Q: How does a nanobody grip a surface where charged side chains, small hydrophobic patches and exposed backbone lie side by side? That is the problem posed by this site on a DUF982 domain-containing protein from Phyllobacteriaceae.

The target sequence is: MFLEAVVRTKRFRKPVIIQPGRIDRDRVVASVSDAAEVLLKDWPRPEGKSRRAAIEACLAVIRGEKPPRIARQAFIAAAKEARILLGEEI

The starting nanobody is: QLQLVESGGGLVQAGGSMRLSCAASGSIINAYMGWHRQAPGKQRELVAAIFGSITRYDDSVKGRFTISRDNTKNTVYLQMNSLKVEDTAVYYCARKGFGSSNFAYWGQGTQVTVSS

Modelled complex:
Amino acid sequence: MFLEAVVRTKRFRKPVIIQPGRIDRDRVVASVSDAAEVLLKDWPRPEGKSRRAAIEACLAVIRGEKPPRIARQAFIAAAKEARILLGEEI
Amino acid sequence: QLQLVESGGGLVQAGGSMRLSCAASGSIINAYMGWHRQAPGKQRELVAAIFGSITRYDDSVKGRFTISRDNTKNTVYLQMNSLKVEDTAVYYCARKGFGSSNFAYWGQGTQVTVSS
Repeated sequence: MFLEAVVRTKRFRKPVIIQPGRIDRDRVVASVSDAAEVLLKDWPRPEGKSRRAAIEACLAVIRGEKPPRIARQAFIAAAKEARILLGEEI
Repeated sequence: QLQLVESGGGLVQAGGSMRLSCAASGSIINAYMGWHRQAPGKQRELVAAIFGSITRYDDSVKGRFTISRDNTKNTVYLQMNSLKVEDTAVYYCARKGFGSSNFAYWGQGTQVTVSS
């Protein structure tokens, strides 16, 4: 018998939008879970230092160690490094 | 659920201008909004998008179309200038779902016809 780990999605107060390609691929990143998914899948600069930092920040938030805004800030930095940041609401 | 209603379509001569409106039944703050069009026999395509103050355009309309919004009226606009016969289509307003690349909310569409 196994206990299932419960992973709570942590929402951002303001979404972050990325542009990984053509306009139809623009994506709304509204939670730590969204950010983690995007960082781990098809990230344009997989060797980026800011990508690694953002993954670690997302994990820290999922573990309850940091507030969601820490992951949001790190994700924005990673998106800038990869040149896919479209924008953020303040 | 969010409702989107387009208006402003009609007949216009090539070289002319037209403004489309999209009224939303709820807040569009923090929303990624877009205008799509579908010409007869063609796939629906995204031509313009807006998020906050940031705008994006398909190459086929860049420099001719301008997307804008009024958050207090929950309305998105598409100003279309230097219209071409090739711009003839049904135009749809849409909003992306959170966490998605896909548009989840759609209007009924408004016809734009550009005559030569």

A: It has to cover the hydrophobic patches while giving partners to the polar groups it buries. Structures and outcomes here are computed, not measured, with each effect coming from a comparison of predicted interfaces. Every variant is built on and judged against the incumbent, the best design so far. Numbering is sequential along each chain, with no antibody scheme.

Q: What does G99Y+S100G do in the binder's CDR3?

A: Predicted binding is essentially unchanged, so the start remains the incumbent. G99's backbone hydrogen bonds to target R27 and V28 disappear, and Y99 rests against target V7 and A30. G100 takes over the backbone bond to V28, which may offset the loss.

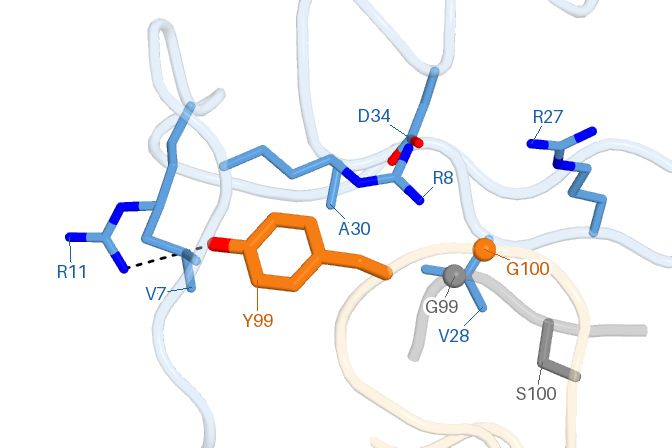
G99Y+S100G near target V7, R27, V28 and A30, with old side chains gray, new ones orange and target residues blue. Dashes in these pictures mark polar contacts in a single prediction; some don't hold up in repeat predictions, and the text doesn't count them.

Q: And S100F alone?

A: It is predicted to bind worse and is dropped. Serine only grazes target D26, R27 and V28, and with phenylalanine the binder has no reliable placement. The ring may be too bulky here.

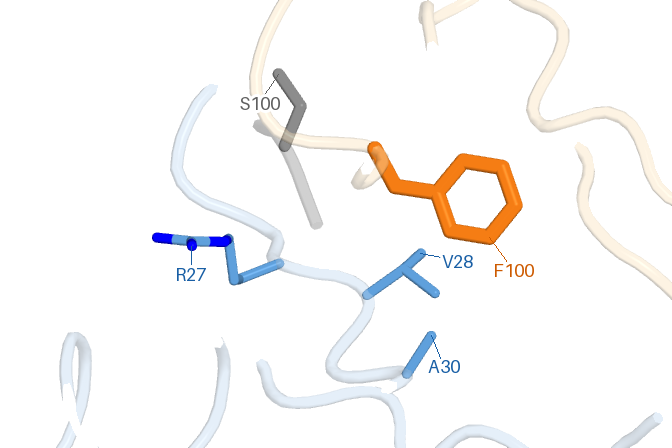
S100F with target R27, V28 and A30.

Q: What about G97A, in the same loop?

A: This variant is expected to be a much stronger binder and becomes the incumbent. Both residues merely brush target V28. Elsewhere, binder I54 gains contact with target G87, and binder K96 stops packing against target D26. Alanine might restrain the loop, but the contacts do not explain so large a gain.

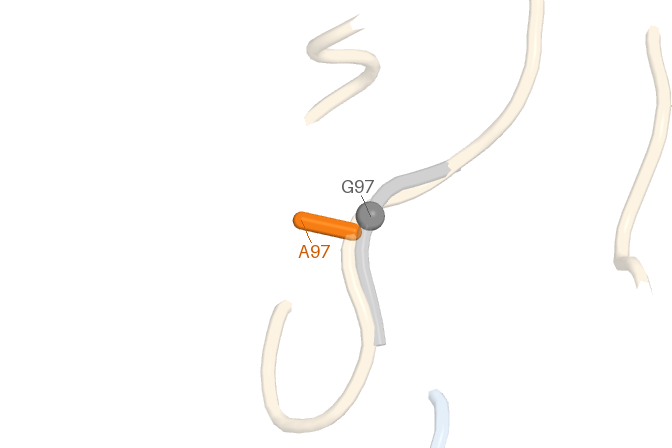
G97A, with no target residue near enough to be drawn.

Q: How does F98L+G99T fare?

A: Predicted binding is sharply reduced, so neither swap stays. F98 lies against target P15, V28 and A30, whereas leucine hardly reaches the surface. T99 loses glycine's backbone bonds to target R27 and V28. Either loss could be responsible.

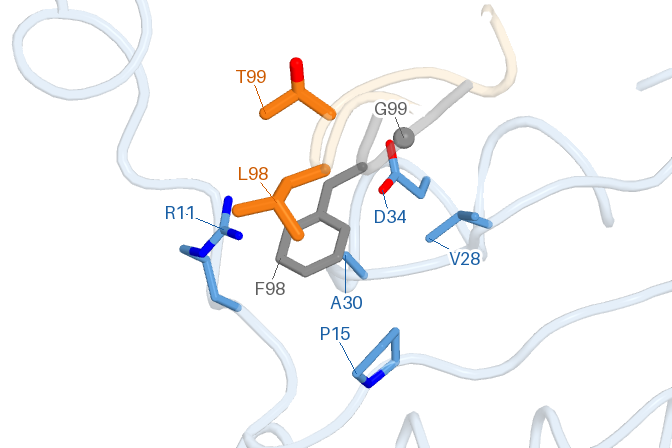
F98L+G99T with target R11, P15, V28, A30 and D34.

Q: What happens with S101H, further along CDR3?

A: It is predicted to impair binding greatly, and serine stays. Histidine keeps the contact with target R27 and adds target R25, while binder F98 comes off target P15. The larger side chain may displace the loop.

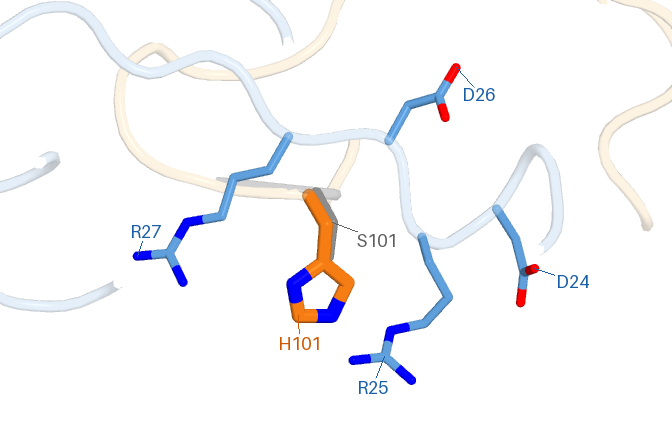
S101H beside target D24, R25, D26 and R27.

Q: And F51Y+F98D, spanning CDR2 and CDR3?

A: Predicted binding is improved, and both swaps join G97A in the incumbent. F51 packed against target P15 and I17. Tyrosine keeps I17, reaches target K14 and L86, and hydrogen bonds to the P15 backbone. D98 gives up the ring's contacts with target P15 and V28, but keeps target A30 and forms a salt bridge with target R11. Each new polar group finds a partner, so the credit cannot be assigned to just one.

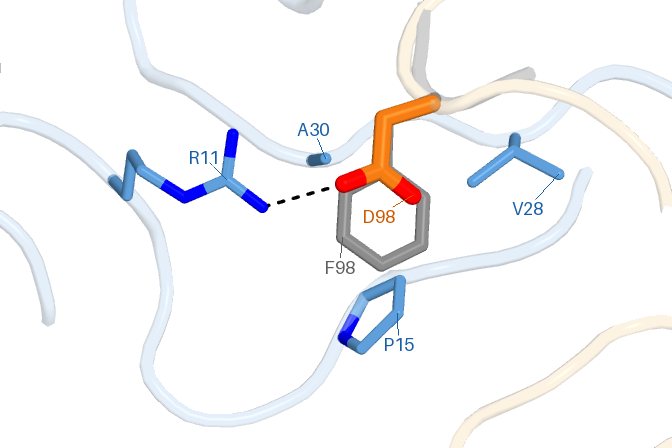
F98D with target R11, P15, V28 and A30.

Q: What does Y51F+K96D do?

A: The pair is predicted to bind far worse and is discarded. No dependable pose emerges. Y51F removes the hydroxyl available to the target's P15 backbone. In CDR3, K96 bonded to the backbone of target D26 and lay against target V28, and aspartate there might be repelled by D26.

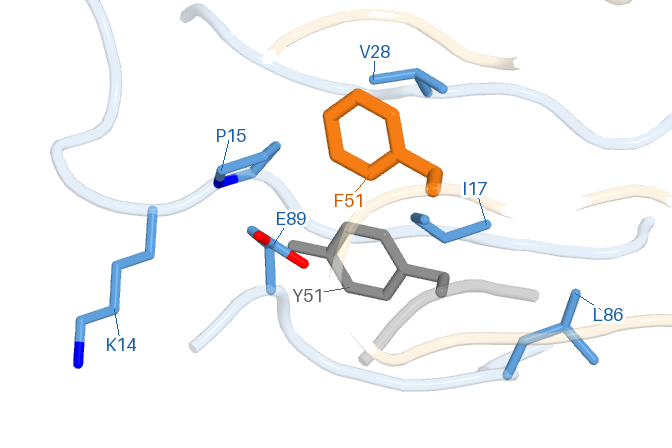
Y51F with target K14, P15, I17 and L86.

Q: How about R56V+Y57M in CDR2?

A: A much weaker binder is expected, so the incumbent holds. R56 forms a salt bridge with target D26, bonds to the backbone of target G21, and lies along target I23 and L86. Valine retains only I23. Y57 scarcely met the target and methionine makes no lasting contact, which suggests that losing arginine is the larger cost.

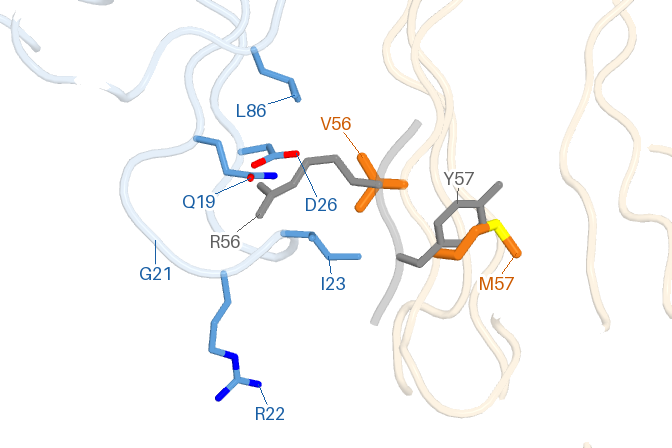
R56V+Y57M with target G21, I23, D26 and L86.

Q: What comes of A49L+S100L?

A: Predicted binding is greatly reduced, and both swaps are rejected. In the incumbent, A49 of CDR2 sits against target I23, and S100 shares a backbone hydrogen bond with target V28. The leucines may crowd these spots, though the variant's pose is too uncertain to show it.

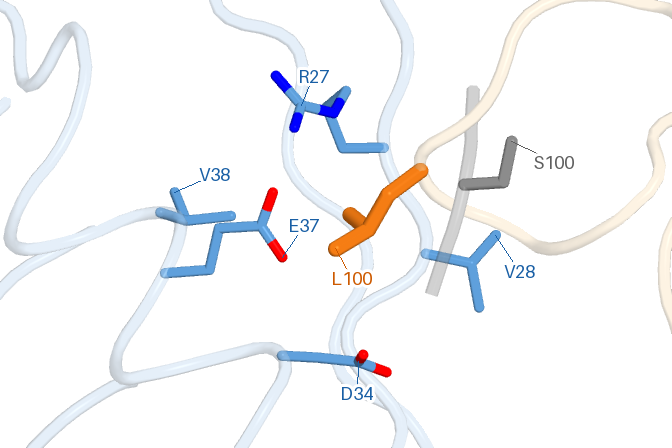
S100L with target R27, V28, D34, E37 and V38.

Q: And A97R+S100V, both in CDR3?

A: This variant is predicted to bind worse and is not kept. Arginine, like alanine, only skims target V28, while V100 loses the backbone bond to it. Binder S101 trades its contact with target R27 for bonds to the backbone of target R25 and D26, suggesting that the loop has shifted.

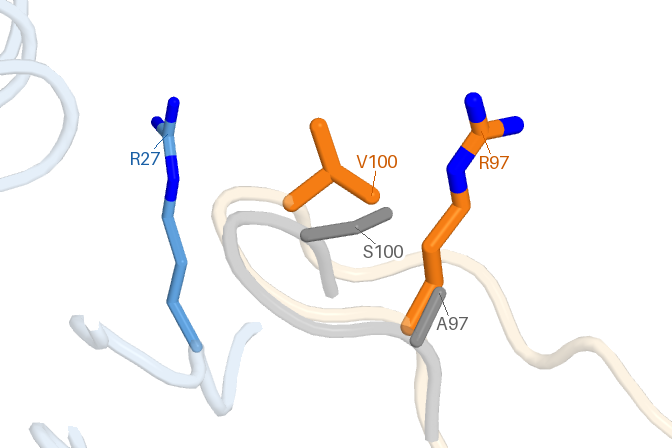
A97R+S100V with target R27.

Q: What about Y32P+R56G, in CDR1 and CDR2?

A: Together they are predicted to impair binding severely, leaving the incumbent in place. Y32 covers target I17, D26 and V28 and hydrogen bonds to D26, which is also binder R56's salt bridge partner. Proline and glycine lack the side chains for these roles, and proline may distort the backbone. The variant cannot be placed with confidence.

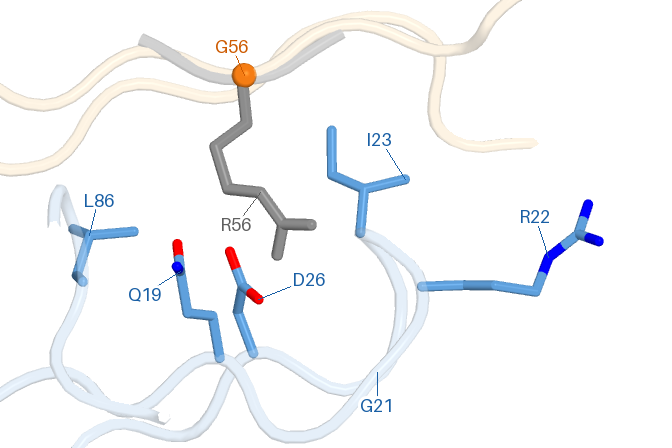
R56G laid onto the earlier design's pose, with target G21, I23, D26 and L86.

Q: How does S101N compare?

A: It is expected to be a far weaker binder, so S101 remains. Asparagine still meets target R27, but binder S100 loses its backbone bond to target V28. Binder N30 and Y51 also part from target P15 and L86, respectively. As with histidine, extra size here seems to disturb contacts elsewhere.

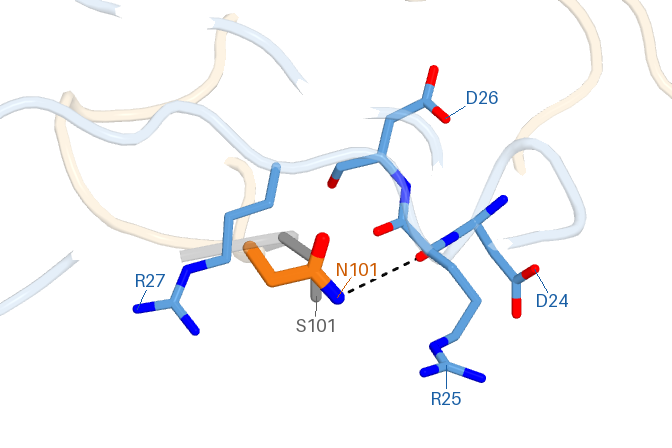
S101N beside target D24, R25, D26 and R27.

Q: What does Y51I+Y57I do in CDR2?

A: Predicted binding is strongly reduced, and both tyrosines stay. I51 holds only target I17, giving up target K14, L86 and the bond to the P15 backbone. Position 57 stays marginal, but binder R56 loses its bond to target G21 and its packing against target D26. The damage may therefore be both direct and indirect.

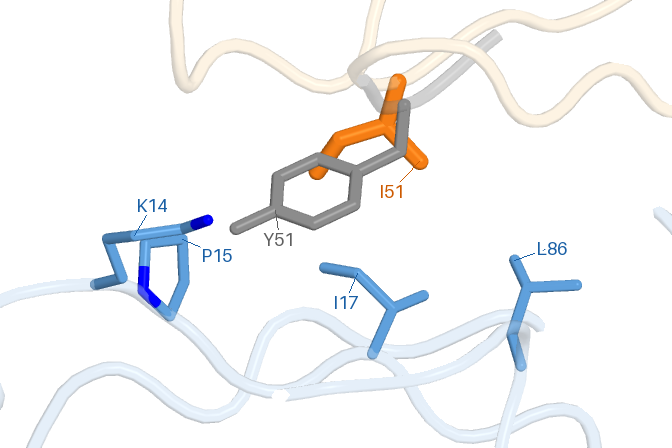
Y51I with target K14, P15, I17 and L86.

Q: And Y32F+R56V?

A: That variant is predicted to bind much worse and is set aside. It has no trustworthy pose. Phenylalanine keeps the ring without the hydroxyl, and valine has no charge, so target D26 would lose both a hydrogen bond and a salt bridge. R56V also appears in an earlier poor variant, leaving the hydroxyl's own value unknown.

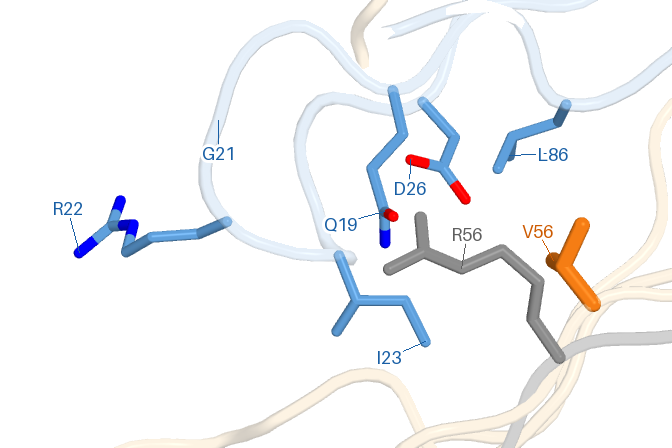
R56V with target Q19, G21, I23, D26 and L86.

Q: What happens with Y51R alone?

A: It is predicted to impair binding heavily, so tyrosine is retained. Arginine preserves the bond to the target's P15 backbone and the contact with target I17. However, it no longer packs against target K14 or L86, and it brings a positive charge close to K14. The hydrogen bond is apparently insufficient without a suitable side chain behind it.

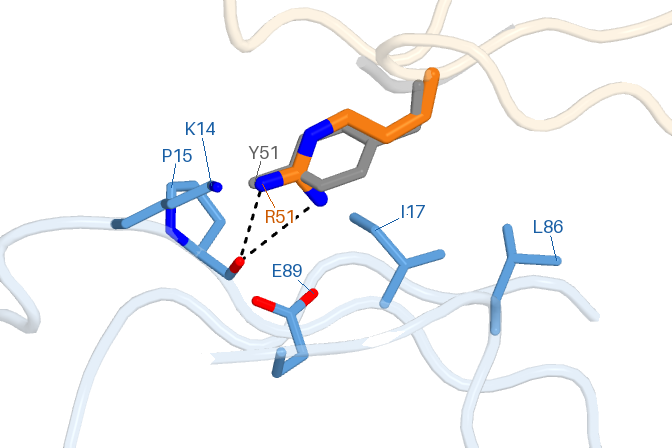
Y51R with target K14, P15, I17, L86 and E89.

Q: How does I54S+A97G fare?

A: Predicted binding is about the same, and the incumbent stands. In CDR2, serine keeps isoleucine's contact with target L86 but not with target G87. Position 97 still only grazes target V28. Binder Y51 trades target L86 for P15, and binder R56 gains a bond to target Q19. Given the earlier gain from G97A, either serine compensates or alanine matters less alongside Y51 and D98.

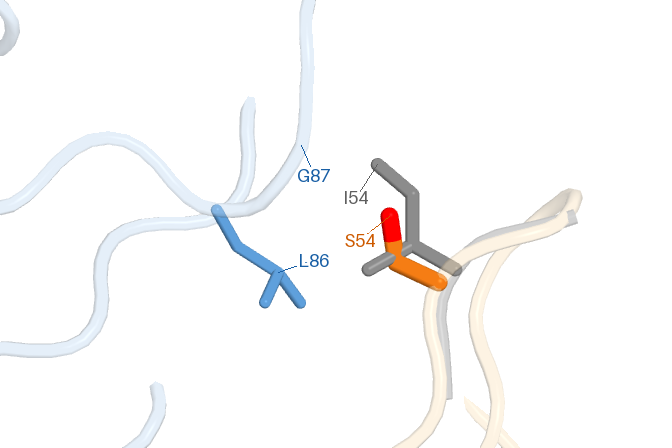
I54S with target L86 and G87.

Q: What about D58Y+G99R, in CDR2 and CDR3?

A: A far weaker binder is expected, and neither swap is adopted. Position 58 has little contact either way. R99 reaches target D34, but loses glycine's backbone bonds to target R27 and V28 and sits near the positive target R11. Binder Y51 also loses its bond to target P15. Lost backbone pairing and repulsion are plausible causes, although G99R is not isolated.

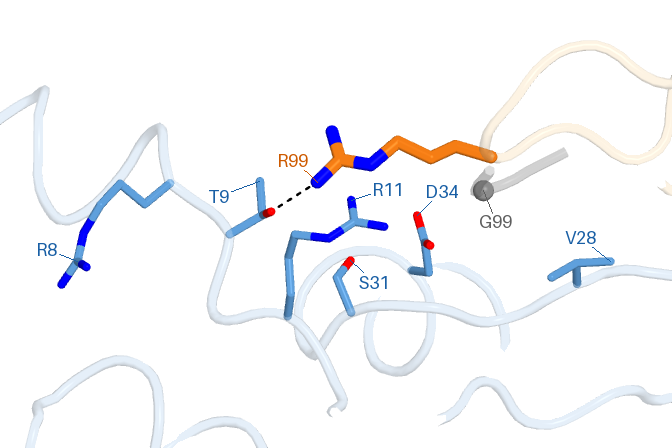
G99R with target R8, R11, V28 and D34.

Q: Which design is best overall?

A: The one carrying F51Y+G97A+F98D. It is predicted to bind far better than the start, and its interface is modelled with confidence.

Its sequence is: QLQLVESGGGLVQAGGSMRLSCAASGSIINAYMGWHRQAPGKQRELVAAIYGSITRYDDSVKGRFTISRDNTKNTVYLQMNSLKVEDTAVYYCARKADGSSNFAYWGQGTQVTVSS

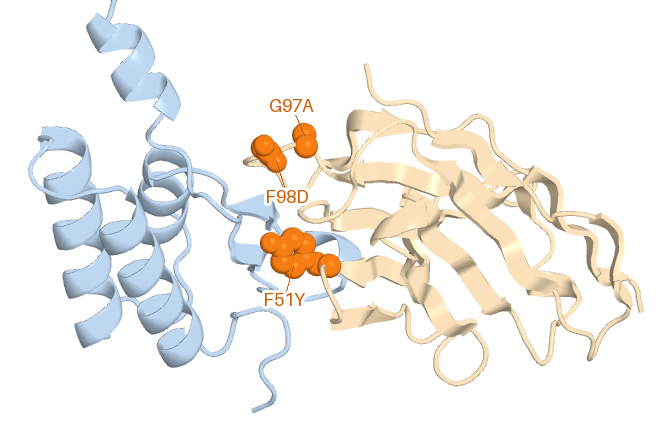
The final complex, with the target pale blue, the binder pale orange and the side chains of F51Y+G97A+F98D as orange spheres.

Q: So what does this target want from a binder?

A: The predictions favor polar partners set among hydrophobic contacts. Binder Y32, R56 and K96 surround target D26 with hydrogen bond donors and positive charge, while binder L46 and A49 cover target I23. At binder position 51 they favor tyrosine, whose neutral ring packs against target K14, I17 and L86 and whose hydroxyl can reach the P15 backbone. Alongside it, aspartate at binder position 98 complements target R11.

They also favor small residues in CDR3: G99 and S100 for backbone pairing with target V28, S101 against target R27, and A97, whose benefit may depend on context. Bulk at binder position 99 is tolerated only in the variant where G100 takes over the backbone bond. The things to avoid in the binder are larger side chains at 100 and 101, positive charge at 51 or 99, and combinations that strip target D26 of its partners.